Designing a minibinder against an archaeal thymidylate kinase

A tryptophan on a beta strand stands out in this site, among helices and loops rich in lysine and arginine. The target is a probable thymidylate kinase from Archaea, and the binder has 64 residues. The structures and all changes in binding come from a computer model judging predicted interfaces, and nothing here is measured.

Target sequence: MFIVFEGIDGSGKTTQSGLLAKKLNAFWTCEPSNSSVGKLIREILSGKIKVDDKTLALLFAADRVEHTKLIKEELKRRDVVCDRYLYSSIAYQSIAGVDEDFIKSINRYALKPDVVFLLIVDIETALKRVKTKDIFEKKDFLEKVQNKYLELAEEYNFIVIDTTKKSINEIHKEILEYLKEYNKVYKL

Starting binder: MKEEIKEKLEEYLEQYFDEAIDEIYAKNGKYDYSSGFITQEEFEEALEIYDELEKKFLKLLEKQ

Predicted structure:
């Protein structure tokens, strides 16, 4: 299975994707990937290199093309859990002002996930967890991004998990219960 | 009795893993347009700590 985790910063998606990958003996991966394109994106995100927003959207799409090769190869022998994917590009970059149809068009080669988990969180809680300054880290911006994720959840049939006032263990068990109910391969 | 102890240990390990992930994000945060930025290598290092602790706790439970 190709499983994707999405959510705003402070939603707990990396912890939960990691716990699931460990439980399933899955291959954990993330975007930006470890490719040369992914490394360039990381330099842009850190502020070392400044580019136009459309350039960044194209670089994420290019990184995703290369990352899809790795994902397909790993899927031949194990499940893949991916921390951020296409839906991060749509949610963050459309709110940042890049045309959504453009973002979708340049990502037409993206592999379709079997399951997407969207972790949502109270914005005030997310802001308390976020310890570093980011160009996307403003309250109004994160609210808009999470609202955009909820629109995508209806369009692409994400499994929405509200993490507010839930423990790490409770969220992890909720994810496992969903997979057991809809997929016999993950019986425990 | 052992099942209850295993569940509590699992919850502890999960919380510790979250704290390890948070520390990585905090360390990298001034480079990150979103505070959720981690490398494959950093993730794997955090997971090794989880695995090491899990092995130690399970070994202690088997002595009982």
């Amino acid at each position: 299975m190709f499983i994707v985790f999405e959510g705003i910063d402070g939603s707990g998606k990396t912890t939960q994707s990691g716990l699931l990958a460990k439980k399933l003996n899955a291959f954990w991966t993330c975007e930006p990937s470890n490719s040369s394109v992914g490394k360039l994106i990381r330099e842009i995100l850190s502020g070392k290199i400044k580019v136009d927003d459309k350039t960044l959207a194209l670089l994420f799409a290019a990184d995703r093309v290369e990352h899809t090769k790795l994902i397909k190869e790993e899927l031949k022998r194990r499940d893949v859990v991916c921390d951020r994917y296409l839906y991060s590009s749509i949610a963050y970059q459309s709110i940042a002002g890049v045309d959504e149809d453009f973002i979708k068009s340049i990502n037409r080669y993206a592999l379709k996930p079997d399951v997407v988990f969207l972790l949502i969180v109270d914005i005030e809680t997310a802001l308390k967890r976020v310890k570093t300054k980011d160009i996307f880290e403003k309250k109004d911006f994160l609210e808009k991004v999470q609202n955009k994720y909820l629109e995508l959840a209806e369009e692409y049939n994400f499994i929405v998990i509200d993490t507010t006032k839930k423990s790490i263990n409770e969220i992890h068990k909720e994810i496992l219960e969903y997979l057991k109910e809809y997929n016999k391969v993950y019986k425990l | 009795m052992k099942e209850e102890i295993k569940e509590k240990l699992e919850e502890y390990l999960e919380q510790y893993f979250d704290e390890a992930i948070d520390e990585i994000y905090a360390k990298n945060g001034k480079y990150d347009y979103s505070s959720g930025f981690i490398t494959q290598e950093e993730f794997e290092e955090a997971l090794e700590i989880y695995d090491e602790l899990e092995k130690k706790f399970l070994k202690l439970l088997e002595k009982q």

The binder presents two helices and the loop between them. Each design mutates the best binder so far, called the template, and its mutations carry forward only if it becomes the new template.

The first design has Y to E at position 25, Y to D at position 33, I to V at position 38 and L to I at position 47. Predicted binding is essentially unchanged. E25 still hydrogen-bonds to target T14 but stops packing against it, and the shorter V38 no longer reaches that tryptophan, target W28. I47 keeps its contact with target K22, while D33 only grazes target K138.

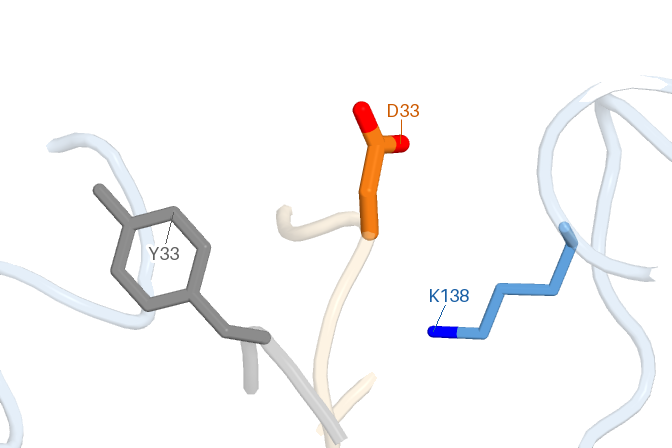
Y to D at position 33 near target K138, with the old side chain gray, the new one orange and target residues blue. The close-ups each come from a single predicted structure, whose polar contacts are dashed; the discussion ignores those that don't recur across predictions.

Next come I to V at position 21, G to Y at position 36, F to M at position 37 and Y to K at position 50. The model finds this design far less likely to bind and cannot place it reliably. In the template, G36 hydrogen-bonds through its backbone to target D9, where a ring may not fit, though any of the mutations could be responsible.

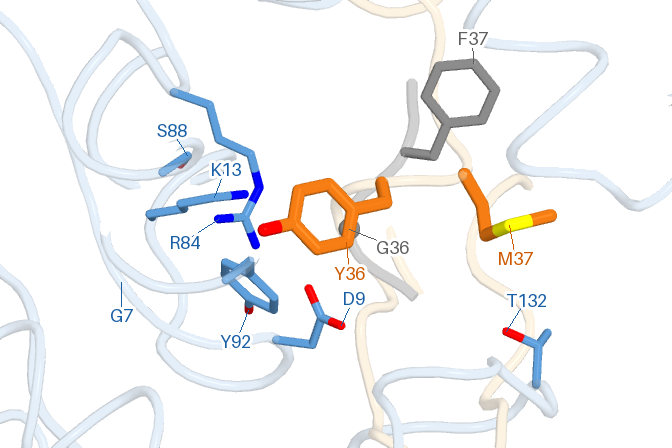
G to Y at position 36 and F to M at position 37, overlaid on the earlier pose near target D9, K13 and R84.

With E to M at position 14 and D to L at position 22, computed binding goes up, and this becomes the template. M14 gives up a hydrogen bond to target N169 but packs against target L19, I168 and N169, a largely nonpolar patch. L22 lies against target R129 and K131, where aspartate made no lasting contact. The long carbon stems of these basic residues plausibly suit leucine, but the two mutations share the credit.

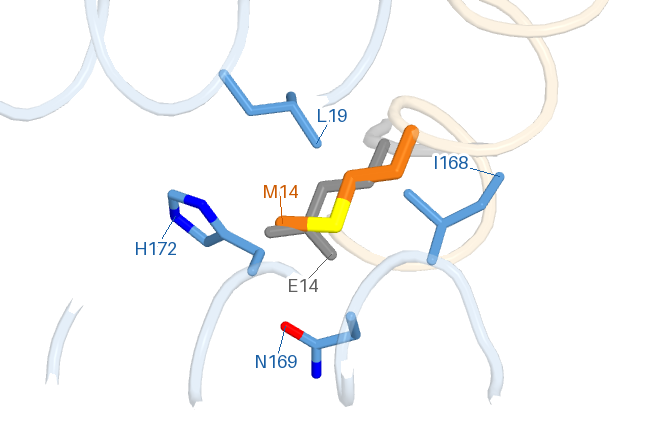
E to M at position 14, with target L19, I168, N169 and H172.

Combining F to W at position 43 with L to T at position 47 puts the design far behind in the prediction. W43 still sits on target G18 and W28, but T47 scarcely reaches target K22, and the binder's F37 moves off target R42. The larger ring may displace the loop, or threonine may be too short.

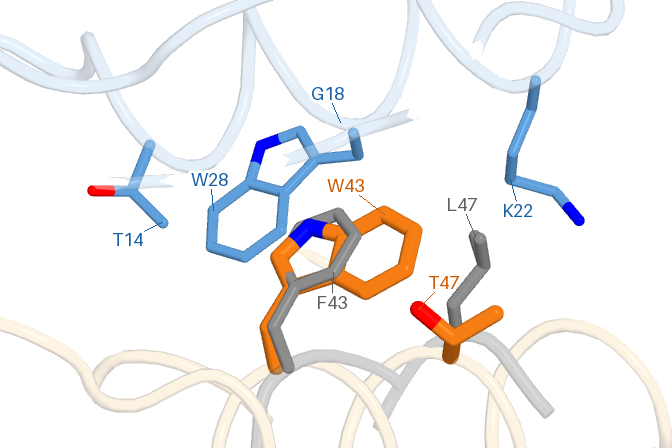
F to W at position 43 and L to T at position 47, with target G18, K22 and W28.

Another design carries M to F at position 14, Y to K at position 25, F to Y at position 37 and F to M at position 43. It comes out about level in the prediction. The pose shifts, with F14 adding target H172, Y37 meeting target L45 and M43 adding target T14. These gains may be offset because K25 loses the hydrogen bonds to target K13 and T14, and the binder's K30 approaches the like-charged target R42.

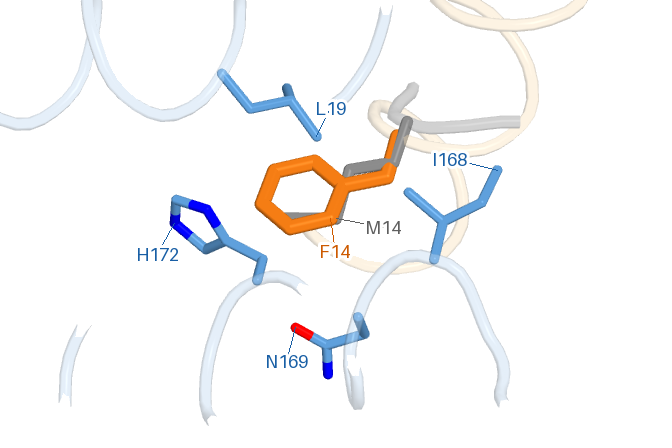
M to F at position 14, with target L19, I168, N169 and H172.

S to Q at position 35, E to S at position 41, F to Y at position 43 and E to Y at position 54 give what is expected to be a much weaker binder. Q35 trades hydrogen bonds with target D9 for packing on target L45 and Y92, and Y54 loses the salt bridge to target K22. Those losses may outweigh the new hydrogen bond from Y43 to the backbone of target G18.

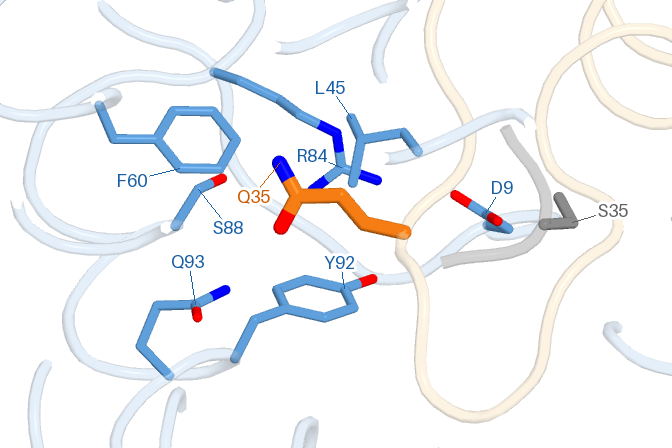
S to Q at position 35, with target D9, L45 and Y92.

F to M at position 43 with L to Y at position 47 leaves computed binding about where it was. M43 covers target G18 and W28 as phenylalanine did, and Y47 hydrogen-bonds to the backbone of that glycine. The pose shifts, however, pulling M14 off target I168 and L22 off target R129, which may cancel any benefit.

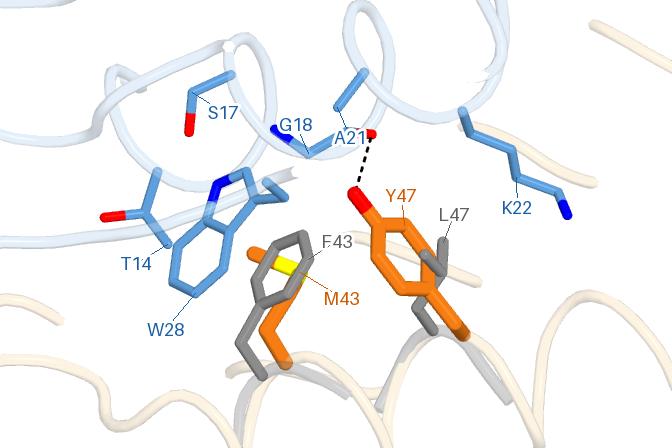
F to M at position 43 and L to Y at position 47, with target G18, K22 and W28.

The next design has K to M at position 30, S to V at position 34, F to Y at position 37 and F to M at position 43. Predicted binding is improved, making this the template. M30 packs against target D9, I135 and K138 and makes a backbone hydrogen bond to that lysine. V34 and Y37 both cover the hydrophobic target L45, and M43 adds target T14. Removing a positive charge near a basic surface probably helps. Y37 and M43 appeared earlier without a net gain, which points toward positions 30 and 34 without isolating either.

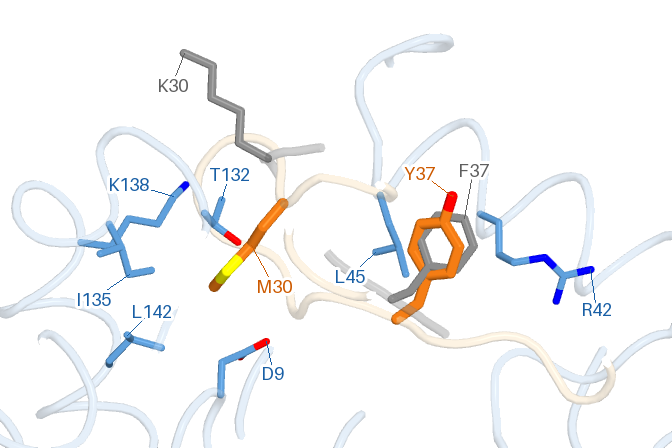
K to M at position 30 and F to Y at position 37, with target D9, R42, L45, I135 and K138.

After E to Y at position 7, M to H at position 30, G to L at position 36 and T to W at position 39, computed binding falls sharply. No dependable pose emerges. Leucine might crowd target D9, tryptophan might crowd target R42, and histidine may replace methionine poorly against target I135.

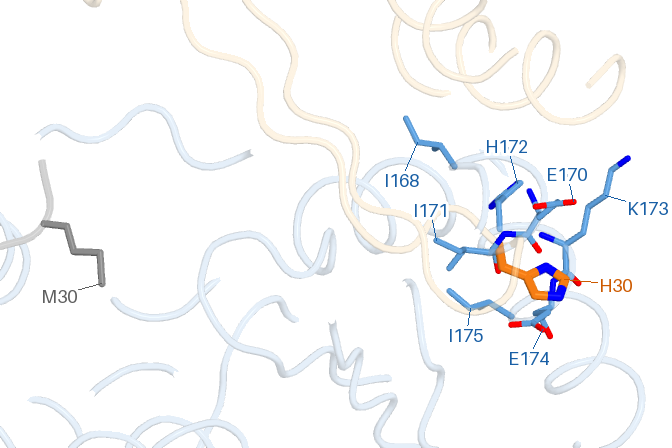
M to H at position 30, overlaid on the earlier pose, with target I168, H172 and K173 drawn.

Then come F to V at position 17, Y to V at position 33, Y to W at position 50 and E to D at position 54. This design is far less likely to bind, by the model, and its placement is uncertain. Valine probably cannot replace the rings of F17, over target T15, G18 and L19, or Y33, against target F141. The shorter D54 may also fall short of target K22.

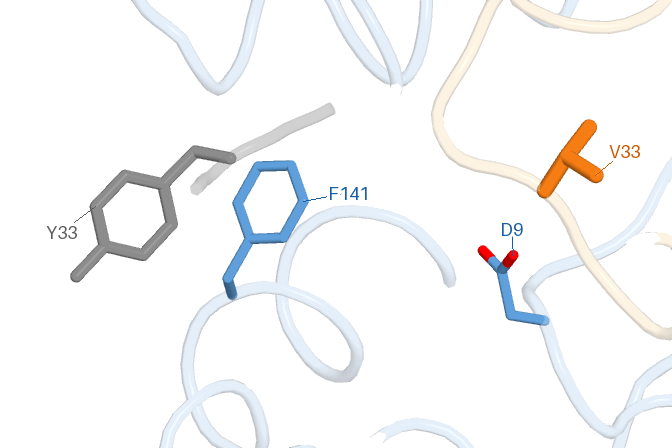
Y to V at position 33, overlaid on the earlier pose near target D9 and F141.

A design with L to E at position 22, Y to E at position 31, Q to F at position 40 and M to L at position 43 comes out far behind in the prediction. Without a trustworthy pose, the cause is unclear. One candidate is that phenylalanine cannot make Q40's hydrogen bonds to target T29 and the backbone of target W28. The glutamates also replace side chains that were packed against the target.

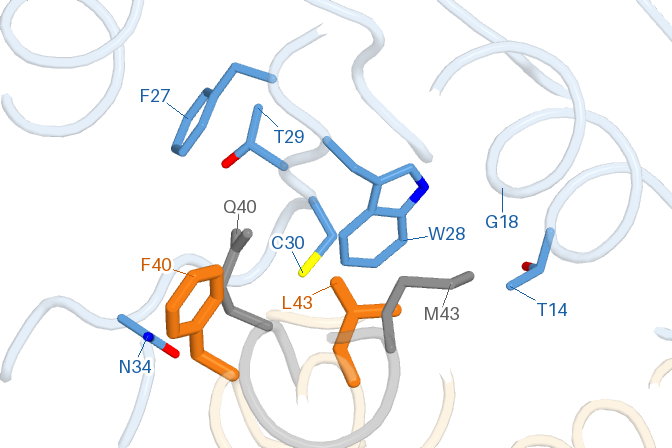
Q to F at position 40 and M to L at position 43, overlaid on the earlier pose near target G18, W28 and T29.

Y to H at position 31, D to E at position 32, V to Q at position 34 and Y to F at position 37 make little difference to predicted binding. H31 keeps the backbone hydrogen bond with target L45, and Q34 and F37 still pack on that leucine. E32 loses a backbone hydrogen bond to target K138, but H31 gains one. These positions appear tolerant when such contacts survive.

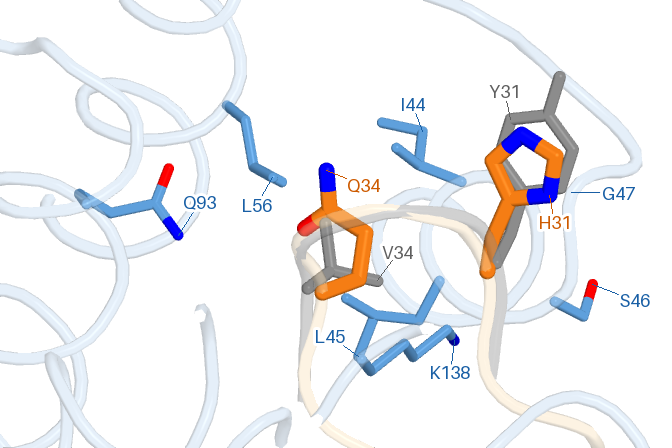
Y to H at position 31 and V to Q at position 34, with target L45, G47 and K138.

With I to V at position 21, S to G at position 35, I to V at position 38 and Q to N at position 40, predicted binding is greatly reduced. The model settles on no clear pose. Every side chain gets shorter, which could loosen packing on target T14, W28 and Y92 and put target T29 out of hydrogen-bonding range. V38 was tolerated in an earlier design, so it is a weaker suspect.

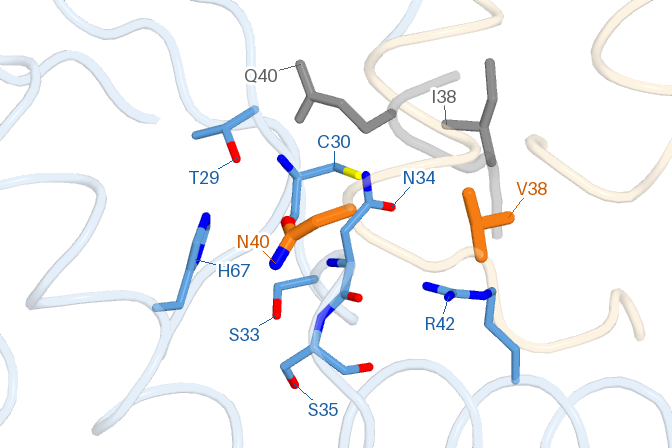
Q to N at position 40 and I to V at position 38, overlaid on the earlier pose near target T29, N34 and R42.

A to E at position 26 plus L to Y at position 47 is expected to give a weaker binder. Y47 again hydrogen-bonds to target G18. Despite its opposite charge, E26 makes no stable contact with target K131, and the binder's E19, L22 and E23 also lose contacts with that lysine. Since Y47 was tolerated before, E26 is the likelier cause, although the template then was different.

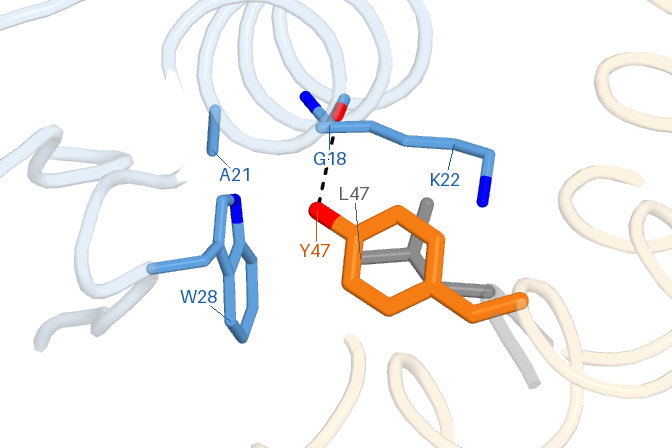
L to Y at position 47, with target G18, K22 and W28.

Computed binding goes down with D to G at position 32 and S to M at position 35. M35 reaches target F60 and R84 as well as Y92, but G32 loses the backbone hydrogen bond to target K138. I38 also leaves target T14, and Q40 loses its bond to the backbone of target W28. The extra packing seems to come at the expense of the loop's fit.

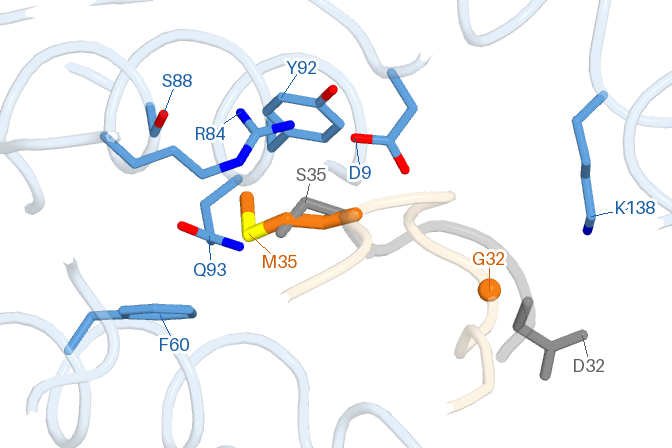
S to M at position 35 and D to G at position 32, with target F60, R84, Y92 and K138.

A to G at position 26 together with S to G at position 35 is much less likely to bind, by the model, which finds no convincing pose. The mutations remove small side chains that touched target K131 and Y92. Glycine may also destabilize the helix and make the loop too flexible.

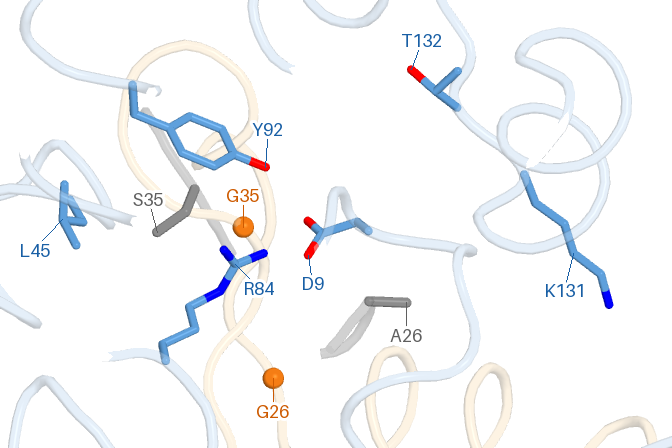
S to G at position 35 and A to G at position 26, overlaid on the earlier pose near target Y92 and K131.

For G to S at position 36 and A to L at position 46, predicted binding is reduced. S36 keeps the backbone hydrogen bond to target D9, and position 46 stays off the interface. Yet the binder's Y31 and Q40 lose their hydrogen bonds to the target backbone, and I38 leaves target T14. Even a small side chain at 36 may disturb the loop, though L46 could act indirectly.

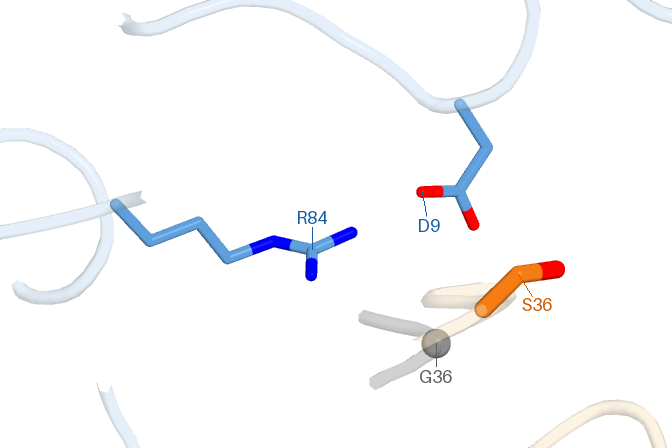
G to S at position 36, with target D9 and R84.

The best design overall carries M14, L22, M30, V34, Y37 and M43. It has a confidently modelled interface and is expected to be a much stronger binder than the start.

Final binder: MKEEIKEKLEEYLMQYFDEAILEIYAKNGMYDYVSGYITQEEMEEALEIYDELEKKFLKLLEKQ

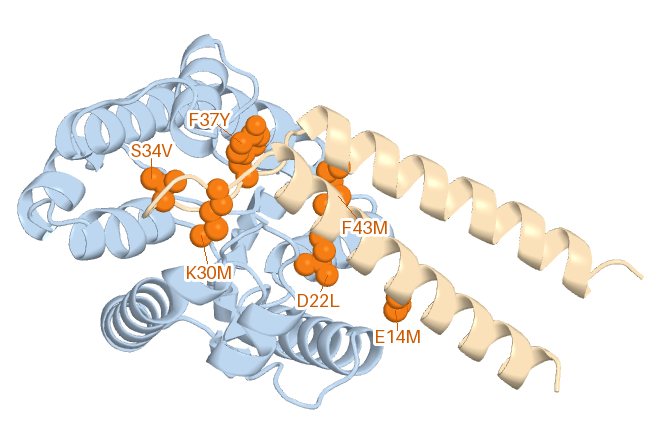
The final complex, with the target pale blue, the binder pale orange and side chains that differ from the start as orange spheres.

For this target, the predictions favor nonpolar side chains at binder position 14 against target L19 and I168, at 22 along target R129 and K131, and at 30 beside target I135. They favor a ring at 37 against target R42, and methionine or phenylalanine at 43 over target G18 and W28. The best design also keeps F17 on the target's helix, Q40 bonded to its strand, and the acidic E19, E23, D51 and E54 paired with target K131 and K22.

The predictions argue against replacing A26, S35, G36 or Q40, and against tryptophan or tyrosine at 43, although each was changed only alongside other mutations. Above all, they favor added packing that leaves the loop's shape and the hydrogen bonds to the target backbone intact.